Biochemist: The target is a MarR family transcriptional regulator, with this sequence: MSTNESDAPVHWLAPDEEQSWRAYLRMVTAVQVRTAHDLAELGLSEPDYEVLSTLSEHPEGTSTLHEQAAKMGWSRSRLSRHASRMEARELIRRAPDPNDGRGCLLVLTATGWDTLREAAPTHVASVRRHFVDRLTPDELAALHRIAEKLSEAP

The starting minibinder has this sequence: MGLFHSLLNLPREEKIEKAEEFFEVAERRIEEGLERVGGRSPEIRRRLEEARKTLEELKKEVEENADSQEFWYKILQLRYEVSSAIEAI

Folding the sequences together gives this model.
């Protein structure tokens, strides 16, 4: 008599369910590729833009490296390497974290502020062209409801 | 990945509180810059005085526009101009 749970039947997706799942994956990839392409024409990667934008949400233009990595869904080591590349381009700098002697802050530089200020209108136009303007108001509202549902923890 | 993503996801009242934090920081930096520049550069002084006027306009708009991406971009532009003017001192 088997008691191995690996023998439990798989609840496979129905054909329409599988089609919707694949369509979602294709949509996410297609939109990201197109918006990333438009950013790349400004010399920015999507992670560059996300770091700049997120730091700008703090009045002093700062975030701990730990908090920034968490917001991006990245490991701290991955963000640290990316931040070093951004620092070499003078978009950000590191500073000691006054509340944690072993941590660091990421800080927008004047160049980082200027870069974000110049890039933001182009990125918004990209989002309009590749996402917003291709949907009806009802489709946008439905997407918002779906996103709210799926972003909540089960 | 969106411009102001976390900020615009806040409840409206929290967006207004956040905007007020931005205004306090900007105001402090403008006043410090005006003291530092003194009479040495009429151009930098003019830029800081214009930034002060823009700040007062934004304060009047926050209740109506806190949900607007464009409003937050105007705050970003103000913060850039203040920082740029101070760096030029």

Structural biologist: Every structure and outcome here is predicted, and none rests on measurement.

Biochemist: Binder Phe22, in helix 2, rests against target Glu57, His58 and Pro59. Is F22Y worth making?

Structural biologist: Not for binding; no change is expected. Tyr22 hydrogen-bonds to the backbone of target Glu57 but gives up the His58 contact, perhaps an even trade. The starting design remains the running best.

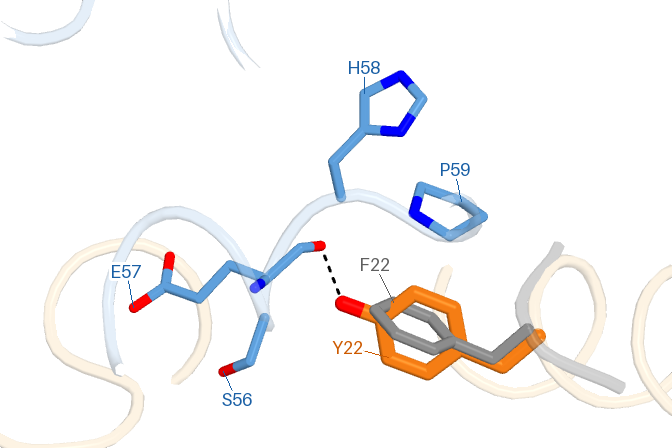
F22Y beside target Glu57, His58 and Pro59, with the old side chain gray, the new one orange and target residues blue. Each close-up shows one of several predicted models, with close polar atoms joined by dashes; the text follows the consensus of the predictions, so the two can differ.

Biochemist: Binder Arg79, in helix 4, hydrogen-bonds to the target backbone at Ser56, His58 and Pro59, and lies against Pro59 and Trp113. I need something at least as good as the running best. Does R79G clear that bar?

Structural biologist: No, it is predicted to fall short. Gly79 only grazes target Trp113, and the arginine's hydrogen bonds disappear. Glycine probably leaves this surface uncovered and may loosen the helix.

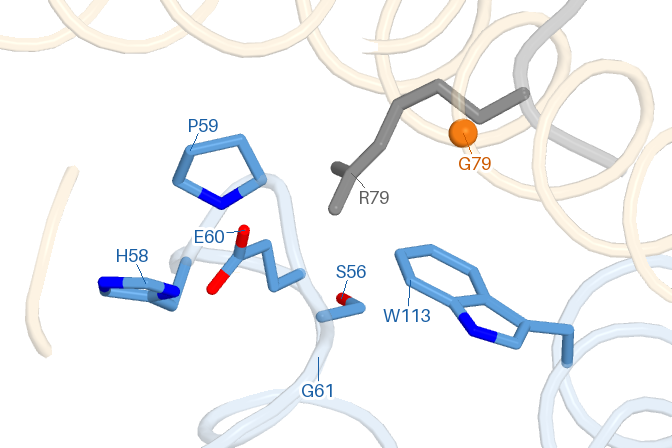
R79G near target Ser56, His58, Pro59 and Trp113.

Biochemist: Binder Ser6, in helix 1, makes a backbone hydrogen bond to target Glu57. Suppose S6G were present. Would the binder be poorer?

Structural biologist: No, it is predicted to be about as good. Glycine keeps that bond, which needs no side chain. The running best is unchanged.

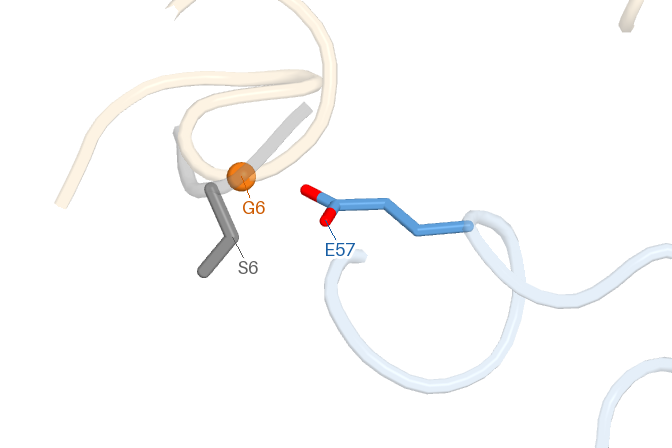
S6G beside target Glu57.

Biochemist: Binder Leu7, in helix 1, touches target Glu57 and bonds to it through the backbone, while binder Ser83, in helix 4, has no steady partner. Do L7I and S83T together strengthen binding?

Structural biologist: Yes, stronger binding is predicted, and both carry forward. Ile7 keeps the same contacts, Thr83 meets target Ala110 and Trp113, and binder Glu87 now reaches Ala110 too. Threonine's extra methyl may fill space there, though neither substitution is assessed alone.

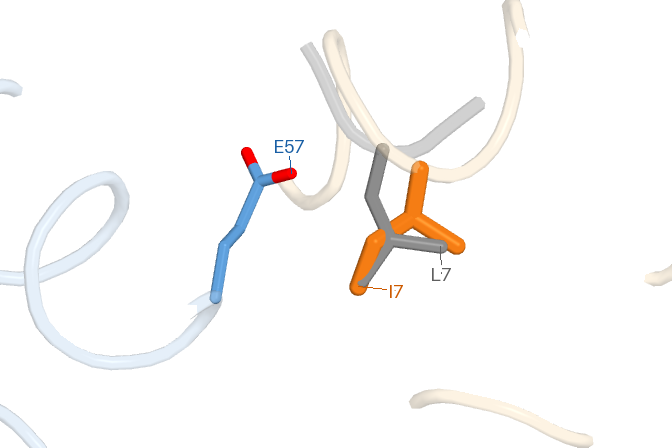
L7I beside target Glu57.

Biochemist: In helix 4, binder Tyr73 covers target Arg117, Ala120 and Pro121 and bonds to the Arg117 backbone. Binder Tyr80 contacts target Trp113, Asp114 and Arg117, hydrogen-bonding to Asp114. Is Y73Q with Y80K worthwhile?

Structural biologist: Probably not; binding is predicted to fall sharply. This mutant cannot be placed reliably on the target, so its contacts are unknown. Losing both rings may remove too much packing, and lysine might be repelled by target Arg117.

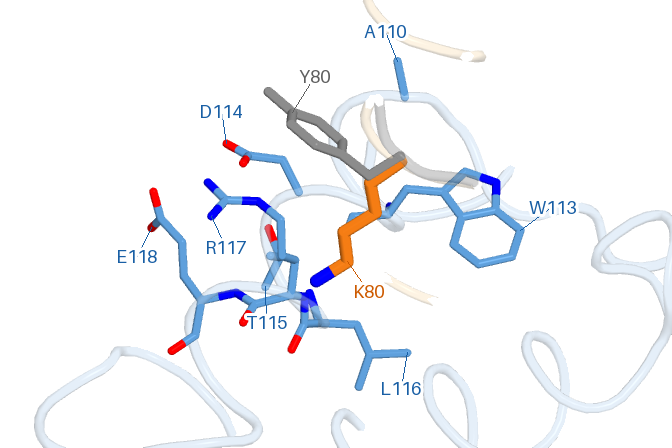
Y80K, laid onto the earlier design's pose, near target Trp113, Asp114 and Arg117.

Biochemist: Binder Glu21, in helix 2, grazes target Pro59, and binder Glu87, in helix 4, touches target Ala110. Does a mutant with E21Y and E87R at least equal the running best?

Structural biologist: Yes, it is predicted to match it, without replacing it. Tyr21 settles against target His58 and Pro59, while Arg87 scarcely reaches target Ala110. With contacts also shifting elsewhere, gains and losses may cancel.

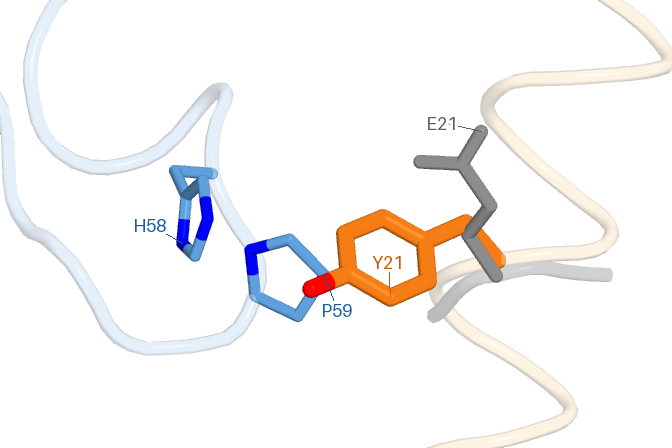
E21Y beside target His58 and Pro59.

Biochemist: Suppose Y73Q came alone, removing the ring that lies on target Arg117, Ala120 and Pro121. Would binding suffer?

Structural biologist: No, predicted binding stays about level, so the running best stands. Gln73 has no steady contact, but binder Gln77 gains a hydrogen bond to target Arg117, which may compensate. That implicates Y80K in the earlier large loss, either alone or in combination with Y73Q.

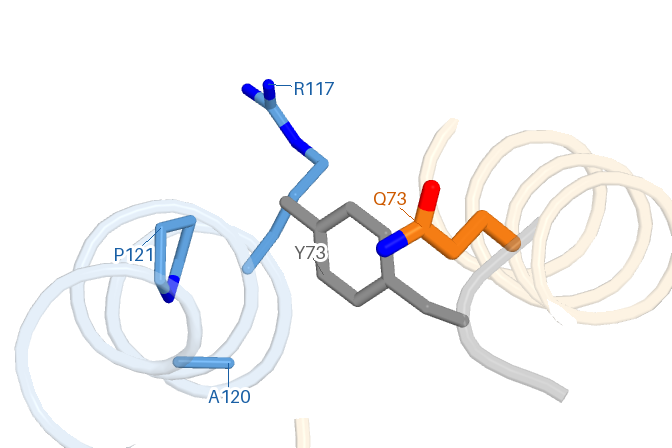
Y73Q near target Arg117, Ala120 and Pro121.

Biochemist: Binder Arg79 bridges the target backbone around Pro59 and the ring of Trp113. Does R79K bring stronger binding?

Structural biologist: No; computed binding matches the running best, which keeps arginine. Lys79 still lies against target Trp113 but bonds only to the backbone of Pro59. Apparently a long side chain can serve without the full hydrogen-bond network.

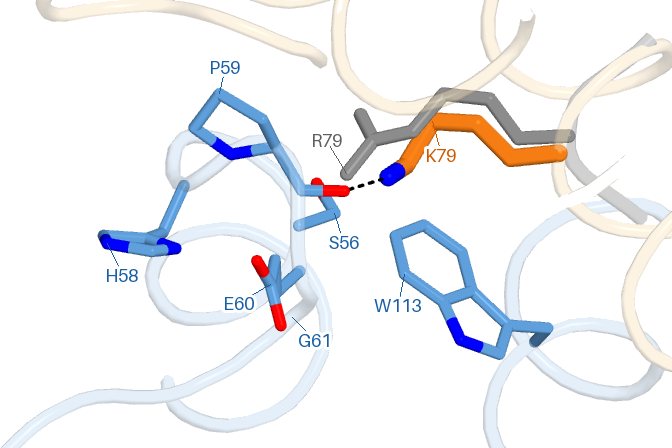
R79K near target Ser56, His58, Pro59 and Trp113.

Biochemist: Binder Phe22 still sits against target Glu57, His58 and Pro59. Is F22Y worth adding now that L7I and S83T are in place?

Structural biologist: Not for binding; again no change is expected, and phenylalanine stays. Tyrosine makes the same exchange, losing target His58 and bonding to the Glu57 backbone. The new bond may only repay the cost of taking a hydroxyl out of water.

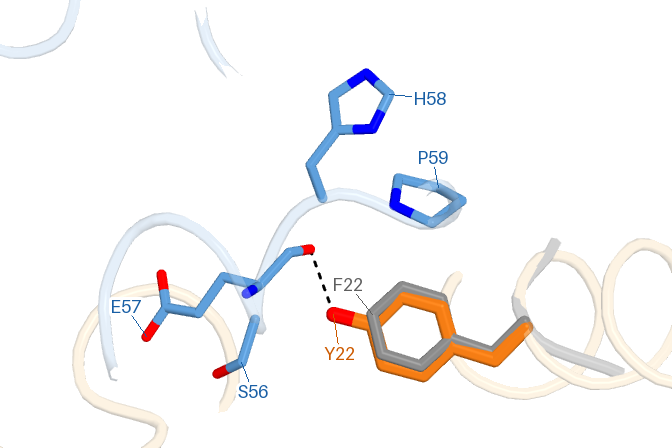
F22Y beside target Glu57, His58 and Pro59.

Biochemist: And S6G on this background, where the serine's backbone bonds to target Glu57? Does that mutant hold level with the running best?

Structural biologist: Yes, it is predicted to tie, and is not carried forward. The backbone bond survives again, suggesting that serine's hydroxyl adds little.

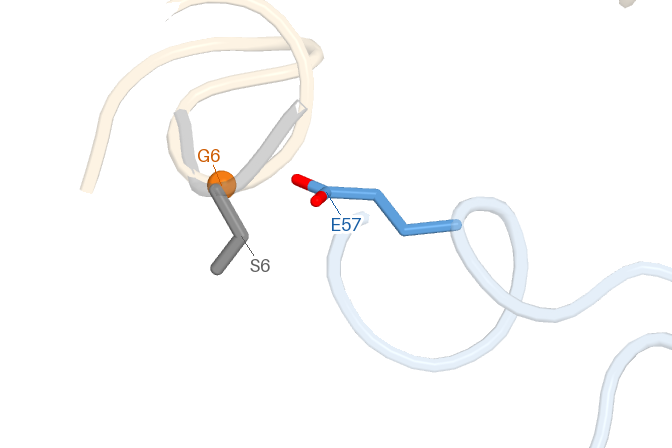
S6G next to target Glu57.

Biochemist: Binder Val25, in helix 2, touches target Pro59 and Glu60, and binder Arg79 bonds to that same loop. Would V25P with R79F make a poorer binder?

Structural biologist: Yes, a poorer one is predicted. Pro25 keeps only target Pro59, while Phe79 contacts target Pro59 and Trp113 without hydrogen bonds. Proline may distort helix 2, or the rigid phenyl ring may fit badly; this mutant cannot separate the two.

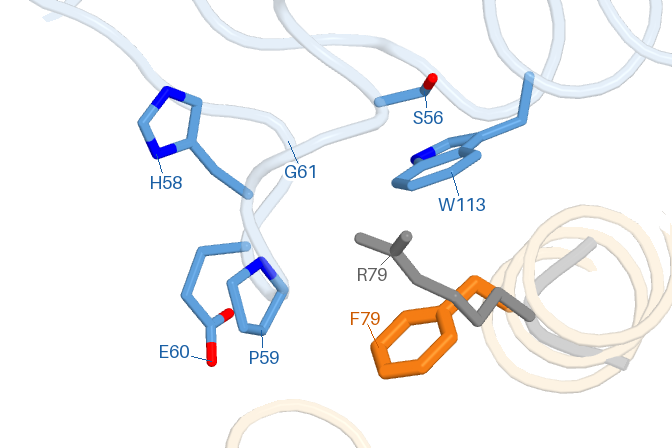
R79F near target Ser56, His58, Pro59 and Trp113.

Biochemist: Binder Lys18, in helix 2, just brushes target Glu57, as binder Gln69, in helix 4, does target Val124. Do K18I and Q69D tighten binding?

Structural biologist: No, predicted binding weakens greatly, and no trustworthy bound arrangement emerges. Such faint original contacts don't explain that. Both substitutions make the binder more negative, which might matter near the target's glutamates.

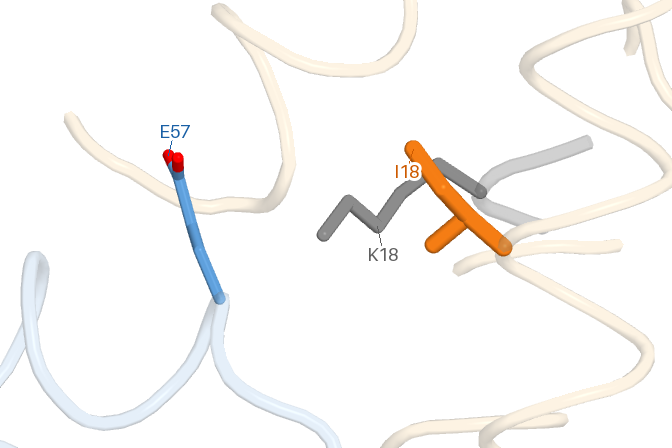
K18I near target Glu57.

Biochemist: Binder Met1, in the opening loop, leans on target Glu50. Is M1E worth it?

Structural biologist: Not for binding, which is expected to stay the same, so methionine remains. Glu1 still touches target Glu50 despite their like charges, perhaps because a chain end adjusts easily. Binder Arg79 also sheds some hydrogen bonds at no apparent cost.

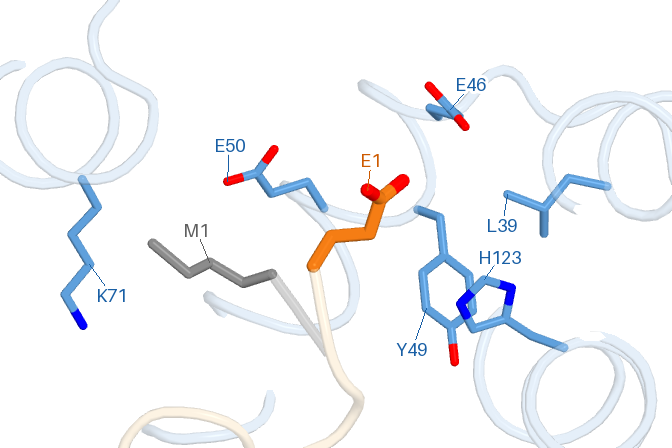
M1E near target Tyr49, Glu50 and His123.

Biochemist: Y73E puts an acid where the binder's tyrosine covers target Arg117, Ala120 and Pro121. Is that mutant at least as good as the running best?

Structural biologist: Yes, a match is predicted, though tyrosine is retained. Glu73 finds no lasting partner, and binder Gln77 again bonds to target Arg117. The ring appears dispensable, however well connected it looks.

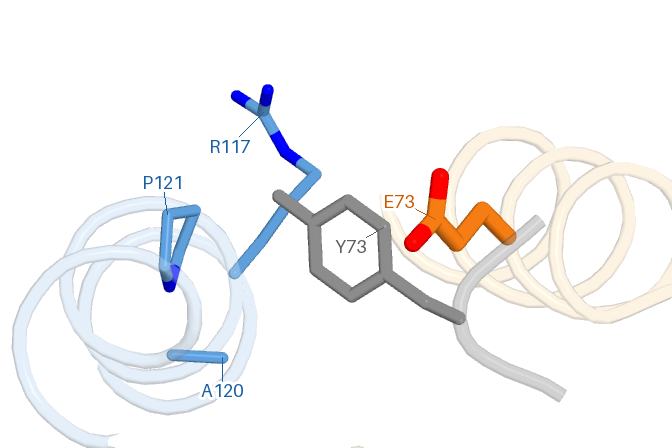
Y73E near target Arg117, Ala120 and Pro121.

Biochemist: Binder Gln77, in helix 4, lies against target Arg117. Suppose Q77V were present. Would the binder be worse?

Structural biologist: No, it is predicted to be better, and becomes the running best. Val77 touches the same residue, so the contacts alone don't explain the gain. A compact nonpolar group may better suit the hydrocarbon stretch of that arginine.

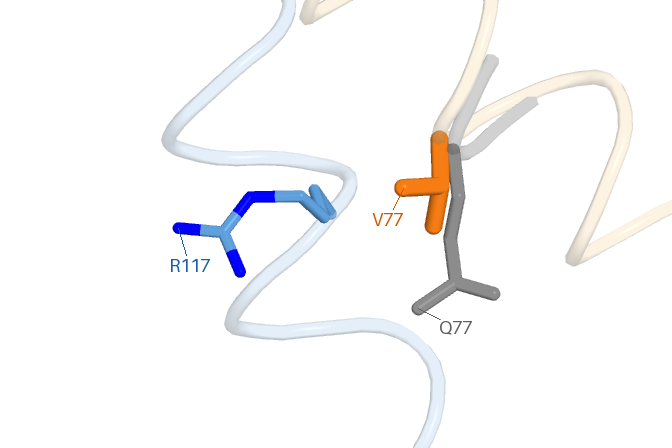
Q77V beside target Arg117.

Biochemist: Binder Ser6 holds target Glu57 by a backbone bond, and binder Arg79 spans the target's Pro59 loop and Trp113. Does S6F with R79M give stronger binding than the running best?

Structural biologist: Yes, modelled binding is stronger, and both carry forward. Phe6 keeps the bond and adds packing against target Thr54, Glu57 and Lys71. Met79 loses the hydrogen bonds but stays on target Trp113, while binder Leu3 reaches target Leu116. Broader nonpolar contact is a plausible reason, though neither substitution can be credited separately.

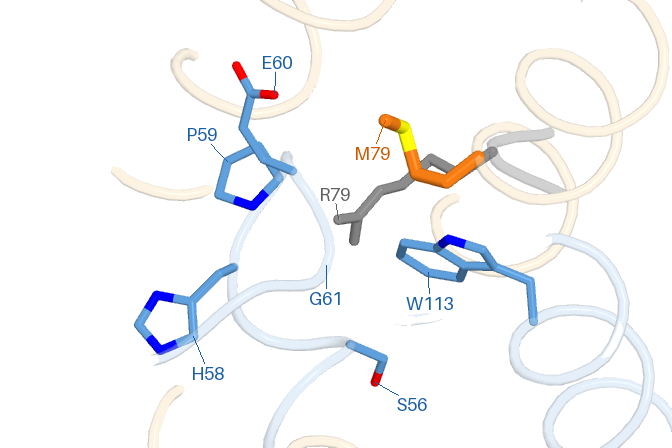
R79M near target Ser56, His58, Pro59 and Trp113.

Biochemist: Binder Phe6 now covers target Thr54, Glu57 and Lys71, and binder Leu76, in helix 4, nestles against target Trp113, Leu116 and Arg117. Are F6Y and L76Q worth making together?

Structural biologist: Probably not; binding is predicted to fall. Tyr6 keeps the same partners, but Gln76 loses target Arg117 and binder Leu3 loses target Leu116. A polar amide on this greasy patch seems the likelier cause, although the added hydroxyl could contribute.

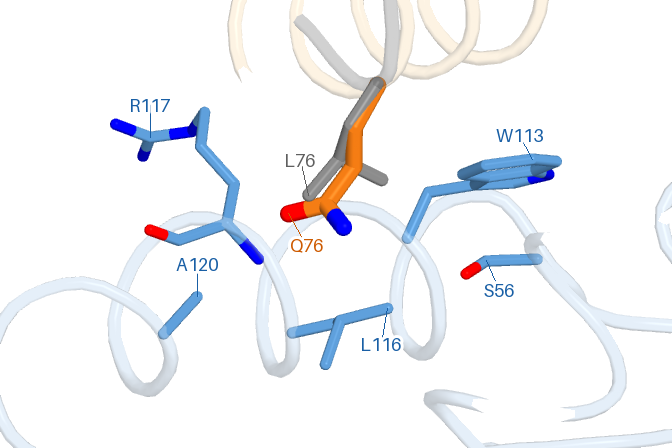
L76Q near target Trp113, Leu116 and Arg117.

Biochemist: Which design ranks highest overall?

Structural biologist: The one with S6F, L7I, Q77V, R79M and S83T. It is predicted to bind far better than the start, with a confidently modelled interface. Its sequence is: MGLFHFILNLPREEKIEKAEEFFEVAERRIEEGLERVGGRSPEIRRRLEEARKTLEELKKEVEENADSQEFWYKILVLMYEVTSAIEAI

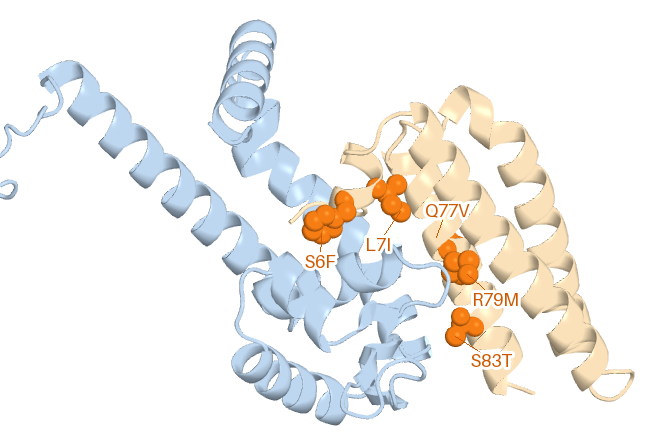
The whole final complex, with the target pale blue, the binder pale orange and side chains that differ from the start as orange spheres.

Biochemist: What does this target want from a binder?

Structural biologist: The predictions favor a largely nonpolar face on binder helix 4, set against target Ala110, Trp113, Leu116 and Arg117. On the binder, that means leucine at 76, compact valine at 77, a long flexible side chain such as methionine at 79, tyrosine at 80 and threonine at 83.

They also favor holding target Glu57 through the backbone of binder residues 5 to 7, with an aromatic ring at 6 and isoleucine at 7, while binder Phe22 and Val25 cover the target loop around Pro59. The preferences at binder positions 6, 7, 76, 80 and 83 rest on paired substitutions and are less certain. Positions 1 and 73 tolerate the polar replacements tried, and 22 accepts tyrosine.

The predictions argue against glycine at binder position 79 and against the pairs V25P with R79F and F6Y with L76Q. They weigh most heavily against Y73Q with Y80K and K18I with Q69D. Overall, they appear to favor intact helices and snug nonpolar packing over extra side-chain hydrogen bonds.